Ranking nanobody variants against an XRE family regulator

The starting design is a 123-residue nanobody that sits across helices and loops of an XRE family transcriptional regulator from the Bacteroidota/Chlorobiota group, possibly a single domain of it. Every structure and outcome here is computed, and none comes from measurement.

Target: MSKSVVKSEIELFAINKAKKLREEANLSQSELAFKLGVSNGFIGQVESIKFPSKYNLDHIDKLALIFNCSPKEFLPELPINKNSEEFLL

Starting nanobody: QVQLVESGGGLVQPGGSLRLSCAASGFTFSDYYMTWVRQAPGKGPEWIATILPDGDTTYDDSTKGRFTISRDNAKNTLYLQMTSLKPEDTALYYCAKFDPYDSYGYGDDEKYRGPGTQVTVSS

Predicted structure:
């Protein structure tokens, strides 16, 4: 793997929200991994910007259950791509 | 054909230091993420650190500042320098070839790992 960007802005939005909720709940990365049913190092990998690991939609659904919130909390209200005019042109 | 062999473990006093090595063969070592993991008896595996092909590193918070991962791509060798060792660091330490694109955390990220080297920290 080279030095390219490994996570997109929308992926990071979801990751940062889940990290905030994990920290507010005083859960370690290993404790959240256990609750999510993933490998022990997965949360640490996801939360590092250096790794390509990221949450998929199934993870998001389970995170919403774990944190007792809407799955929509892990997505922004509006598209992150602010170049919508370029899209339309 | 992937082979990973750890060495350098042993018995050490609290506050001591050890340097673990992991000799790799059967793959292009320099292309891969490499990881150290430890497992104490009766506990699940605990991720320690990962080093990227370009040499960038990331660490679990519990060992950050005391443990340093490094690699020598010319020698196909991964290292873990451990200092200020505590009884809580007693575990089997193993290295793993890691490909973060192969799973969403449901796979065996340690599929290609060595047998480990025992570190025991005791007075």
């Amino acid at each position: 793997m080279s030095k390219s960007v490994v996570k997109s802005e929308i992926e990071l939005f979801a990751i940062n929200k889940a990290k905030k909720l994990r920290e507010e709940a005083n859960l370690s990365q290993s404790e959240l991994a256990f609750k999510l049913g993933v490998s022990n190092g997965f949360i640490g990998q996801v939360e590092s910007i250096k790794f390509p690991s990221k949450y998929n939609l199934d993870h998001i659904d389970k995170l919403a259950l774990i944190f007792n919130c809407s799955p929509k909390e892990f997505l922004p209200e509006l598209p992150i791509n602010k170049n919508s005019e370029e899209f339309l042109l | 054909q992937v082979q990973l062999v750890e060495s350098g473990g042993g018995l050490v006093q609290p506050g001591g230091s050890l340097r673990l090595s992991c000799a790799a063969s059967g793959f292009t070592f320099s292309d891969y993420y490499m990881t150290w993991v430890r497992q104490a008896p009766g506990k699940g595996p605990e991720w320690i650190a990962t080093i990227l092909p370009d040499g960038d590193t990331t660490y679990d918070d519990s060992t950050k500042g005391r443990f340093t991962i490094s690699r020598d791509n010319a020698k196909n060798t991964l290292y873990l320098q451990m200092t200020s060792l505590k009884p809580e660091d007693t575990a089997l330490y193993y290295c793993a070839k890691f490909d973060p694109y192969d799973s969403y955390g449901y796979g065996d990220d340690e599929k290609y790992r060595g047998p480990g080297t025992q570190v025991t920290v005791s007075s």

Numbering runs sequentially along each chain, not by an antibody scheme, and residues belong to the nanobody unless marked as the target's. Tyr33 in CDR1 joins Thr50 and Thr58 in CDR2 around target Phe51, while Asp56 and Thr57 meet target Lys50. Framework Trp47 rests on target Gly41, and CDR3 reaches target Val38, Ser39, Gln45, Pro52, Asn56 and His59. Each trial is compared with the template, the best design so far.

What do T57A, F98T and G107R do together?

Prediction: The modelled interaction gets much stronger, and this becomes the template. In CDR3, Arg107 lies along target Gly37, Val38 and Ser39, a loop glycine only grazed. Ala57 keeps the backbone hydrogen bond to target Lys50, while the smaller Thr98 withdraws from target Gln45. Elsewhere, Glu110 gains a hydrogen bond to target Asn40 and Tyr106 loses one to target His59. No single replacement can take the credit.

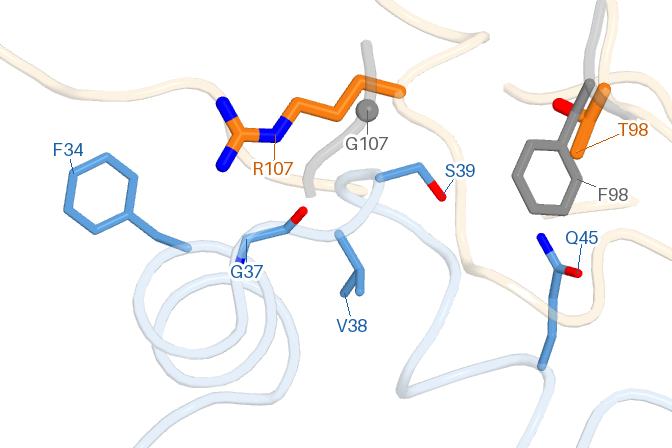
G107R and F98T near target Gly37, Val38, Ser39 and Gln45, with old side chains gray, new ones orange and target residues blue. The close-ups each come from a single predicted structure, whose polar contacts are dashed; the description keeps to bonds found in a majority of the models.

How do T58M, R107Y and D108M fare?

Prediction: The variant ranks far lower and cannot be placed reliably. Thr58 fits against target Ser48 and Phe51, where methionine may be too long, though the two CDR3 replacements could also contribute.

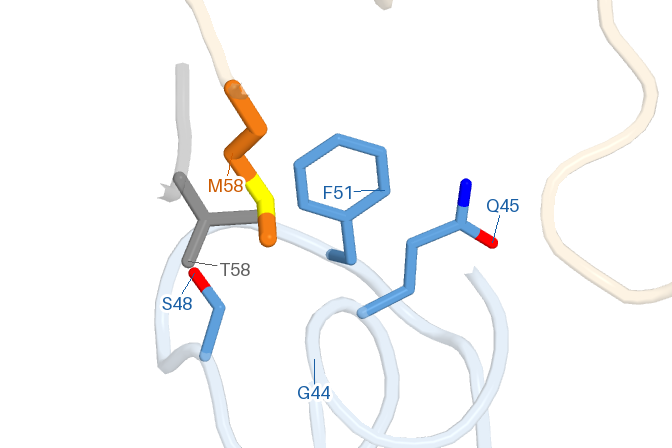
T58M beside target Ser48 and Phe51.

What about T58Y, Y59R and D102I?

Prediction: The set is predicted to be very damaging, leaving the binding arrangement uncertain. Tyr59 and Asp102 have little contact with the target, so suspicion falls on a bulky ring replacing Thr58.

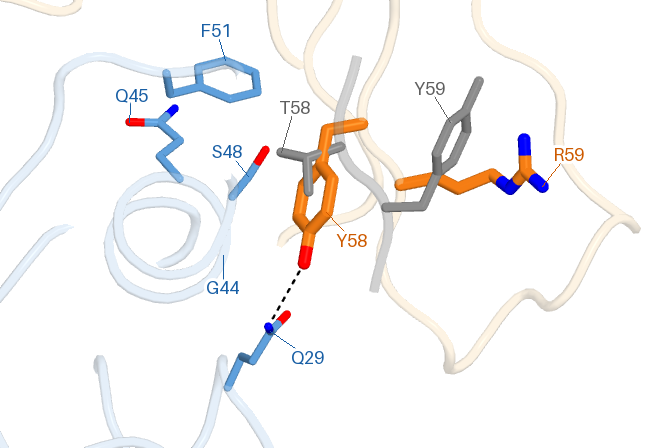
T58Y and Y59R with target Gln29, Ser48 and Phe51.

What follows from D56Y, Y106L and R107T?

Prediction: Predicted binding is greatly reduced, with no dependable complex to inspect. The trial removes both the acidic Asp56 beside target Lys50 and the long arginine along target Gly37 to Ser39, and cannot separate their effects.

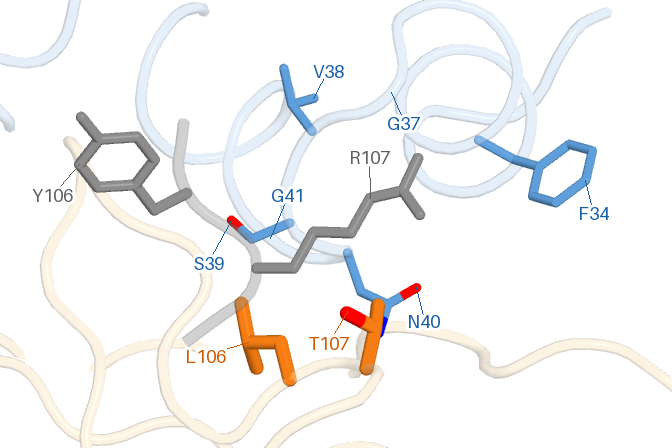
R107T and Y106L, overlaid on the template's pose, near target Gly37, Val38 and Ser39.

Where do T50V, L52P and Y106D rank?

Prediction: They rank far lower, without a settled placement. Thr50 and Leu52 both touch target Phe51. Valine removes a hydroxyl near target Gln45, and proline may distort the CDR2 backbone.

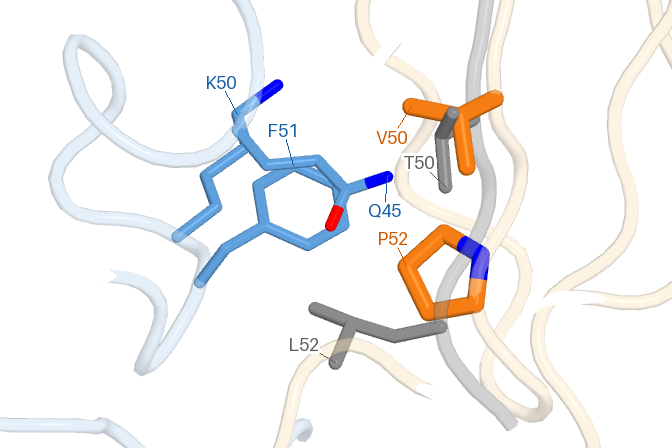
T50V and L52P around target Gln45 and Phe51.

How does the template respond to T58D, D102N and D109E?

Prediction: The modelled interaction gets much weaker, and its geometry is unclear. Asp58 would put a charge against target Phe51, while lengthening Asp109 in CDR3 could disturb its hydrogen bonds to target Asn40.

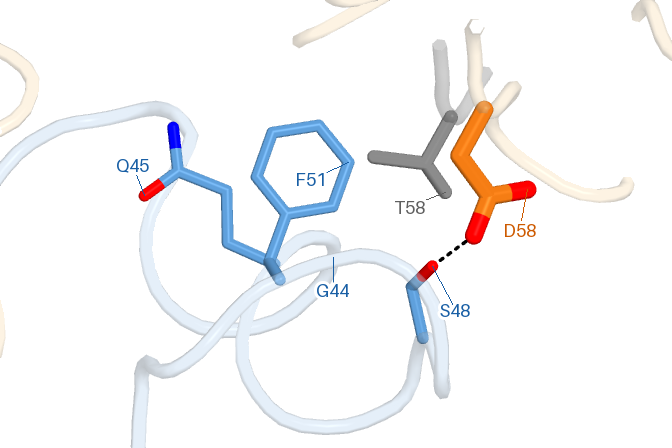
T58D near target Gln45, Ser48 and Phe51.

What happens with L52E, D108N and D109S?

Prediction: These are predicted to be strongly damaging, and no trustworthy arrangement emerges. Glutamate probably suits the ring of target Phe51 less than leucine does, and Ser109 may be too short to reach target Asn40.

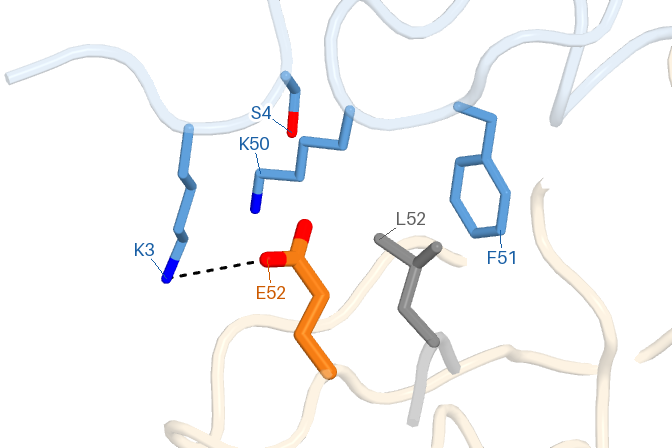
L52E with target Lys3, Lys50 and Phe51.

How do T58N, G105W and R107N compare?

Prediction: The design ranks far lower, with its position unresolved. Besides altering the contacts of Thr58 and Arg107, the trial puts a large ring on Gly105, whose backbone hydrogen-bonds to that of target Ser39. So close an approach may leave little room.

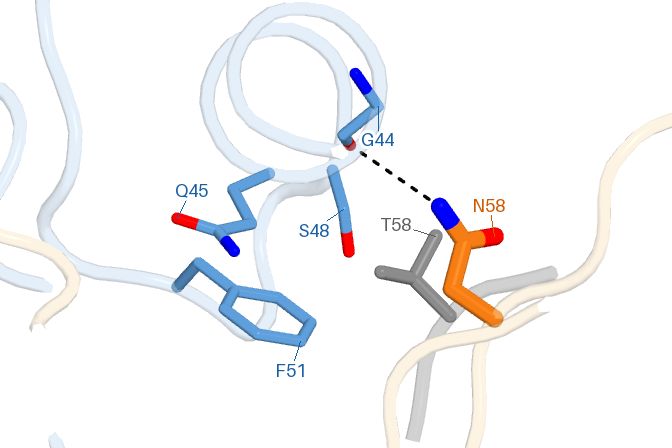
T58N among target Gly44, Ser48 and Phe51.

What does D109E do alone?

Prediction: Predicted binding is reduced. Asp109 hydrogen-bonds to both the backbone and side chain of target Asn40, whereas glutamate keeps only contact with target Ser39. The charge is the same, so the extra length probably misplaces the carboxylate in this template.

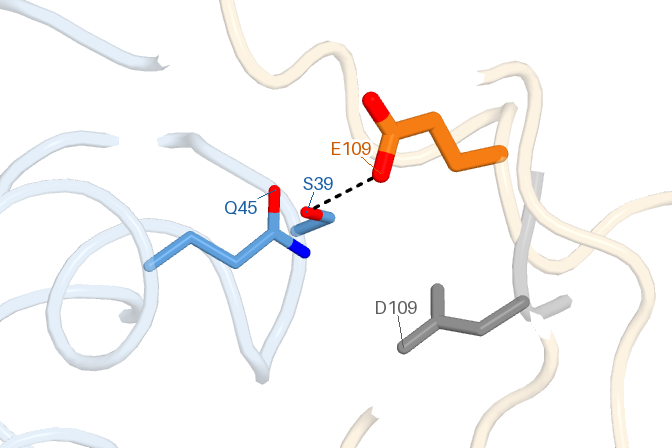
D109E with target Ser39 and Gln45.

What comes of L52I, T58L and P100S?

Prediction: The modelled interaction gets far weaker, and the nanobody has no reliable placement. Pro100 makes no lasting contact in this template, which points tentatively to the reshaped side chains around target Phe51. Hydrophobicity alone may not suffice there.

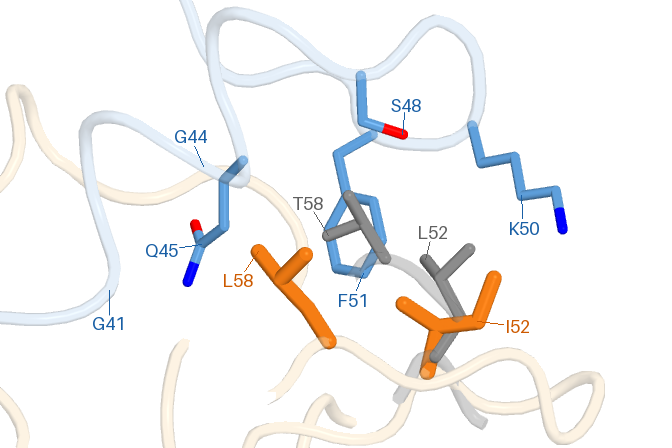
T58L and L52I around target Ser48, Lys50 and Phe51.

And T50V, A57L and D109I?

Prediction: Predicted binding is sharply reduced, with no clear structure to explain it. Isoleucine cannot supply the side-chain hydrogen bonds that Asp109 makes to target Asn40, although the CDR2 replacements may matter too.

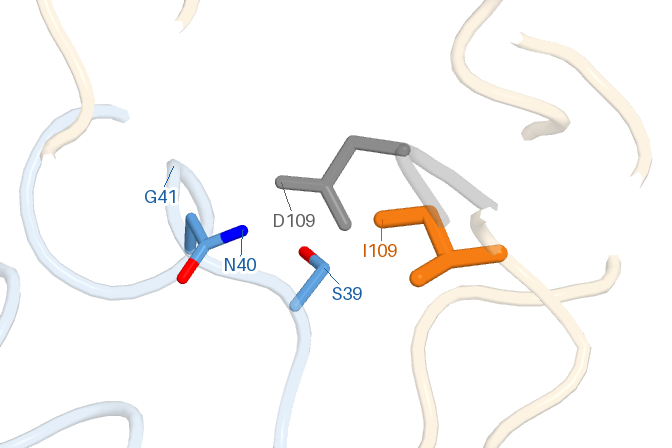
D109I, overlaid on the template's pose, beside target Ser39 and Asn40.

What is the effect of R107T by itself?

Prediction: It is predicted to be tolerated, ranking about level, and the template stays. Threonine gives up most of the contact with target Gly37 to Ser39. In possible compensation, Tyr106 meets target Val38 and Asp61 forms a salt bridge with target Arg22, albeit near the like charge of target Glu23. R107T alone therefore does not explain the earlier drop with D56Y and Y106L.

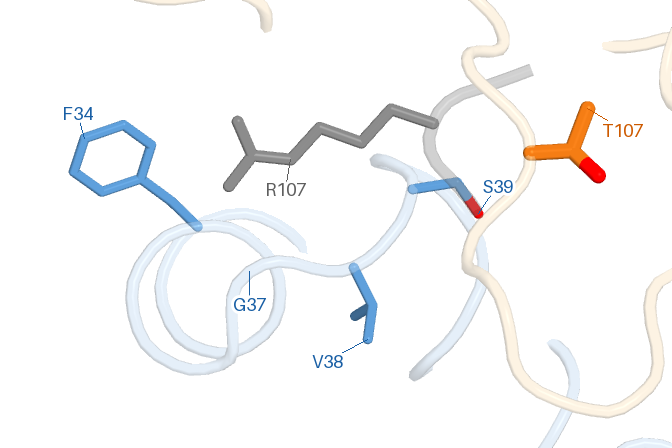
R107T beside target Gly37, Val38 and Ser39.

How do T98I, Y106L and R107I fare?

Prediction: The variant ranks higher and becomes the template. Ile98 only brushes target Gln45, as threonine did, Leu106 has no persistent contact, and Ile107 loses most of arginine's reach. Tyr104, however, gains contact with target Lys54 and Tyr55. The replaced residues' own contacts do not explain the gain, which may come from a shift in CDR3.

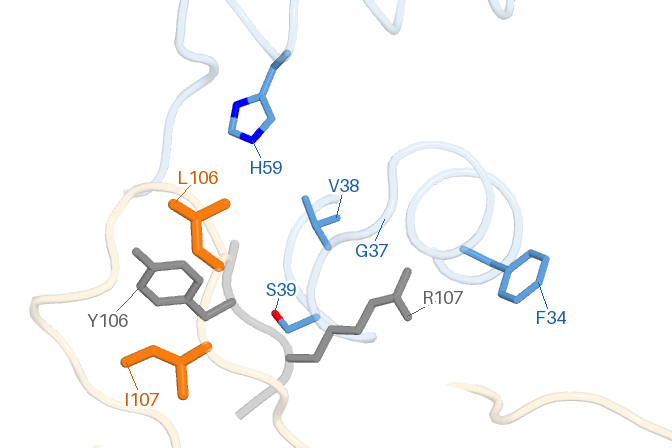
R107I and Y106L near target Val38, Ser39 and His59.

What do S103I, Y104D and D109E bring?

Prediction: Predicted binding is essentially unchanged, so none is carried forward. Ile103 loses serine's backbone hydrogen bond to target Lys54, and Asp104 trades aromatic packing for a hydrogen bond to target Asn56 while keeping its backbone bond to target His59. Glu110 lets go of target Asn40, but this time Glu109 retains the bonds to it, suggesting that the cost of D109E depends on the surrounding loop.

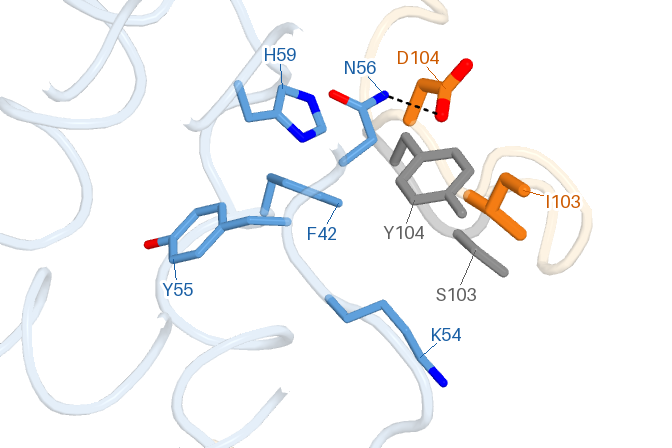
Y104D and S103I with target Lys54, Asn56 and His59.

What does I107R do here?

Prediction: It is predicted to be highly advantageous and enters the template. Where isoleucine only skimmed target Ser39, arginine lies against target Gly37 and Val38 and hydrogen-bonds to the backbone of that glycine. A long hydrogen-bond donor seems to suit this loop, even though Tyr104 loses its packing against target Lys54 to Asn56.

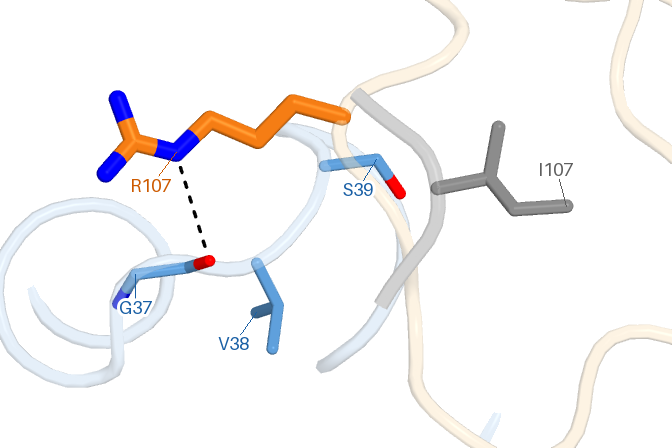
I107R alongside target Gly37, Val38 and Ser39.

Where do Y104I, G105T and R107D land?

Prediction: They rank far lower. The hydrogen bonds from these positions to target His59, Ser39 and Gly37 all disappear, as does the one from Ala57 to target Lys50. The disturbance thus reaches CDR2, but its source is not isolated.

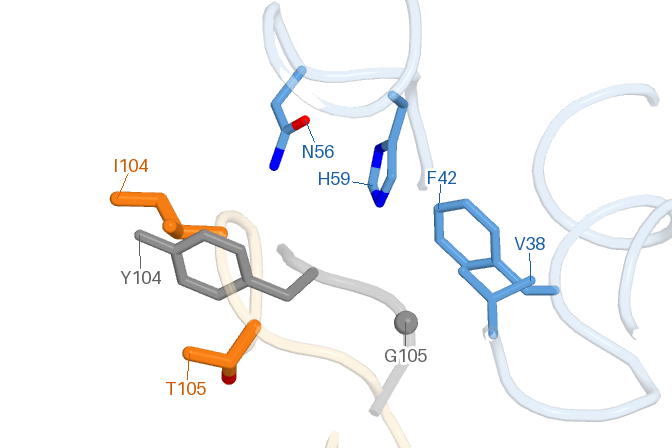
Y104I and G105T near target Val38, Asn56 and His59.

What about T58V, I98N and G105A?

Prediction: The modelled interaction gets much weaker. Val58 preserves threonine's contacts with target Ser48 and Phe51, and Asn98 remains marginal. Ala105 loses the backbone bond to target Ser39, hinting that even a methyl group is unwelcome there.

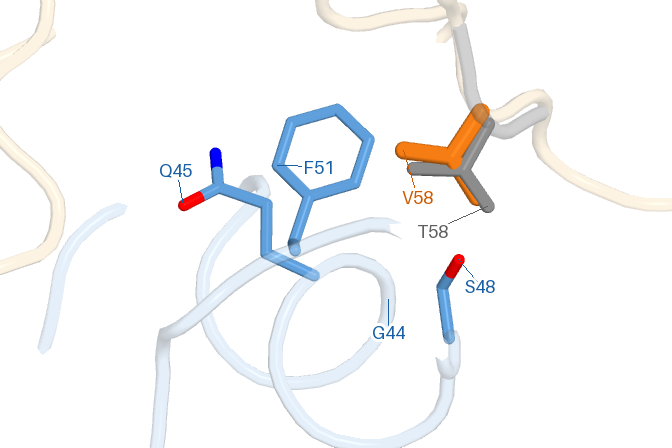
T58V beside target Ser48 and Phe51.

How does I98Y perform alone?

Prediction: Predicted binding is greatly reduced. Tyrosine rests against target Ser39 and Gln45, where isoleucine hardly reached, and Tyr33 also gains contact with that glutamine. The added contacts do not explain the loss; perhaps the ring strains the base of CDR3.

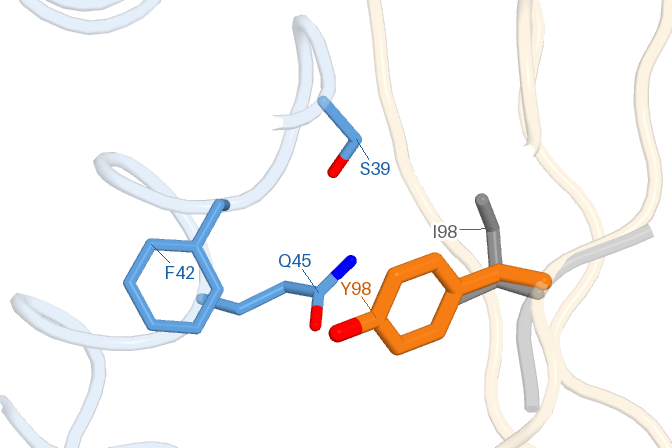
I98Y with target Ser39, Phe42 and Gln45.

What results from L52D, G105H and R107T?

Prediction: The combination is predicted to be very damaging. Asp52 stays against target Phe51 and adds a salt bridge to target Lys3, but His105 and Thr107 lose the hydrogen bonds to target Ser39 and Gly37. Those losses plausibly outweigh the new charge pair.

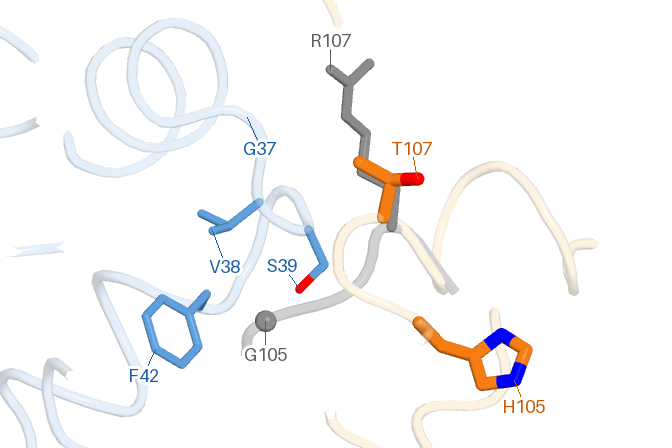
R107T and G105H near target Gly37, Val38 and Ser39.

The best design overall is the template produced by I107R. It differs from the start by T57A, F98I, Y106L and G107R, its predicted binding is greatly improved, and its interface is modelled with confidence.

Final nanobody: QVQLVESGGGLVQPGGSLRLSCAASGFTFSDYYMTWVRQAPGKGPEWIATILPDGDATYDDSTKGRFTISRDNAKNTLYLQMTSLKPEDTALYYCAKIDPYDSYGLRDDEKYRGPGTQVTVSS

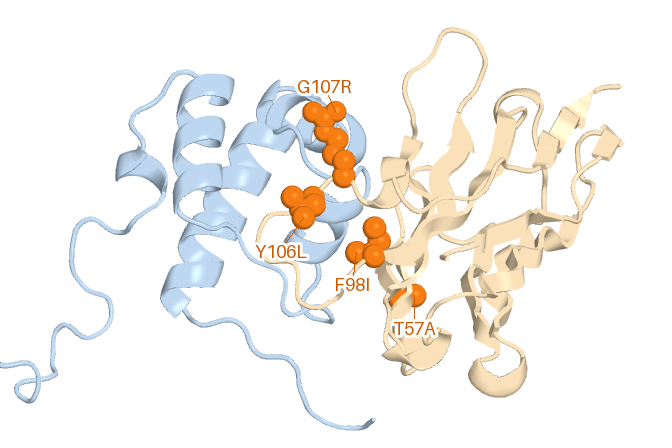
The final complex, with the target pale blue, the nanobody pale orange and side chains that differ from the start as orange spheres.

The predictions favor a binder that holds two patches. Around target Phe51, they favor aromatic Tyr33, hydrophobic Leu52 and compact Thr50 and Thr58, with Asp56 and the backbone of Ala57 meeting target Lys50. Every variant that changes position 50, 52 or 58 ranks far lower, though always with other replacements present.

Along target Gly37 to Asn40, they favor well-placed hydrogen bonds: glycine at 105 for a close backbone approach, aspartate at 109, where glutamate is tolerated in only one setting, and arginine at 107, which far outranks isoleucine although threonine matches it in an earlier template. Trp47 against target Asn40, Gly41 and Gly44 and the Tyr104 backbone at target His59 complete the hold. The predictions argue against any side chain at 105, bulk or charge at 58, and tyrosine in place of isoleucine at 98, even when it adds contact.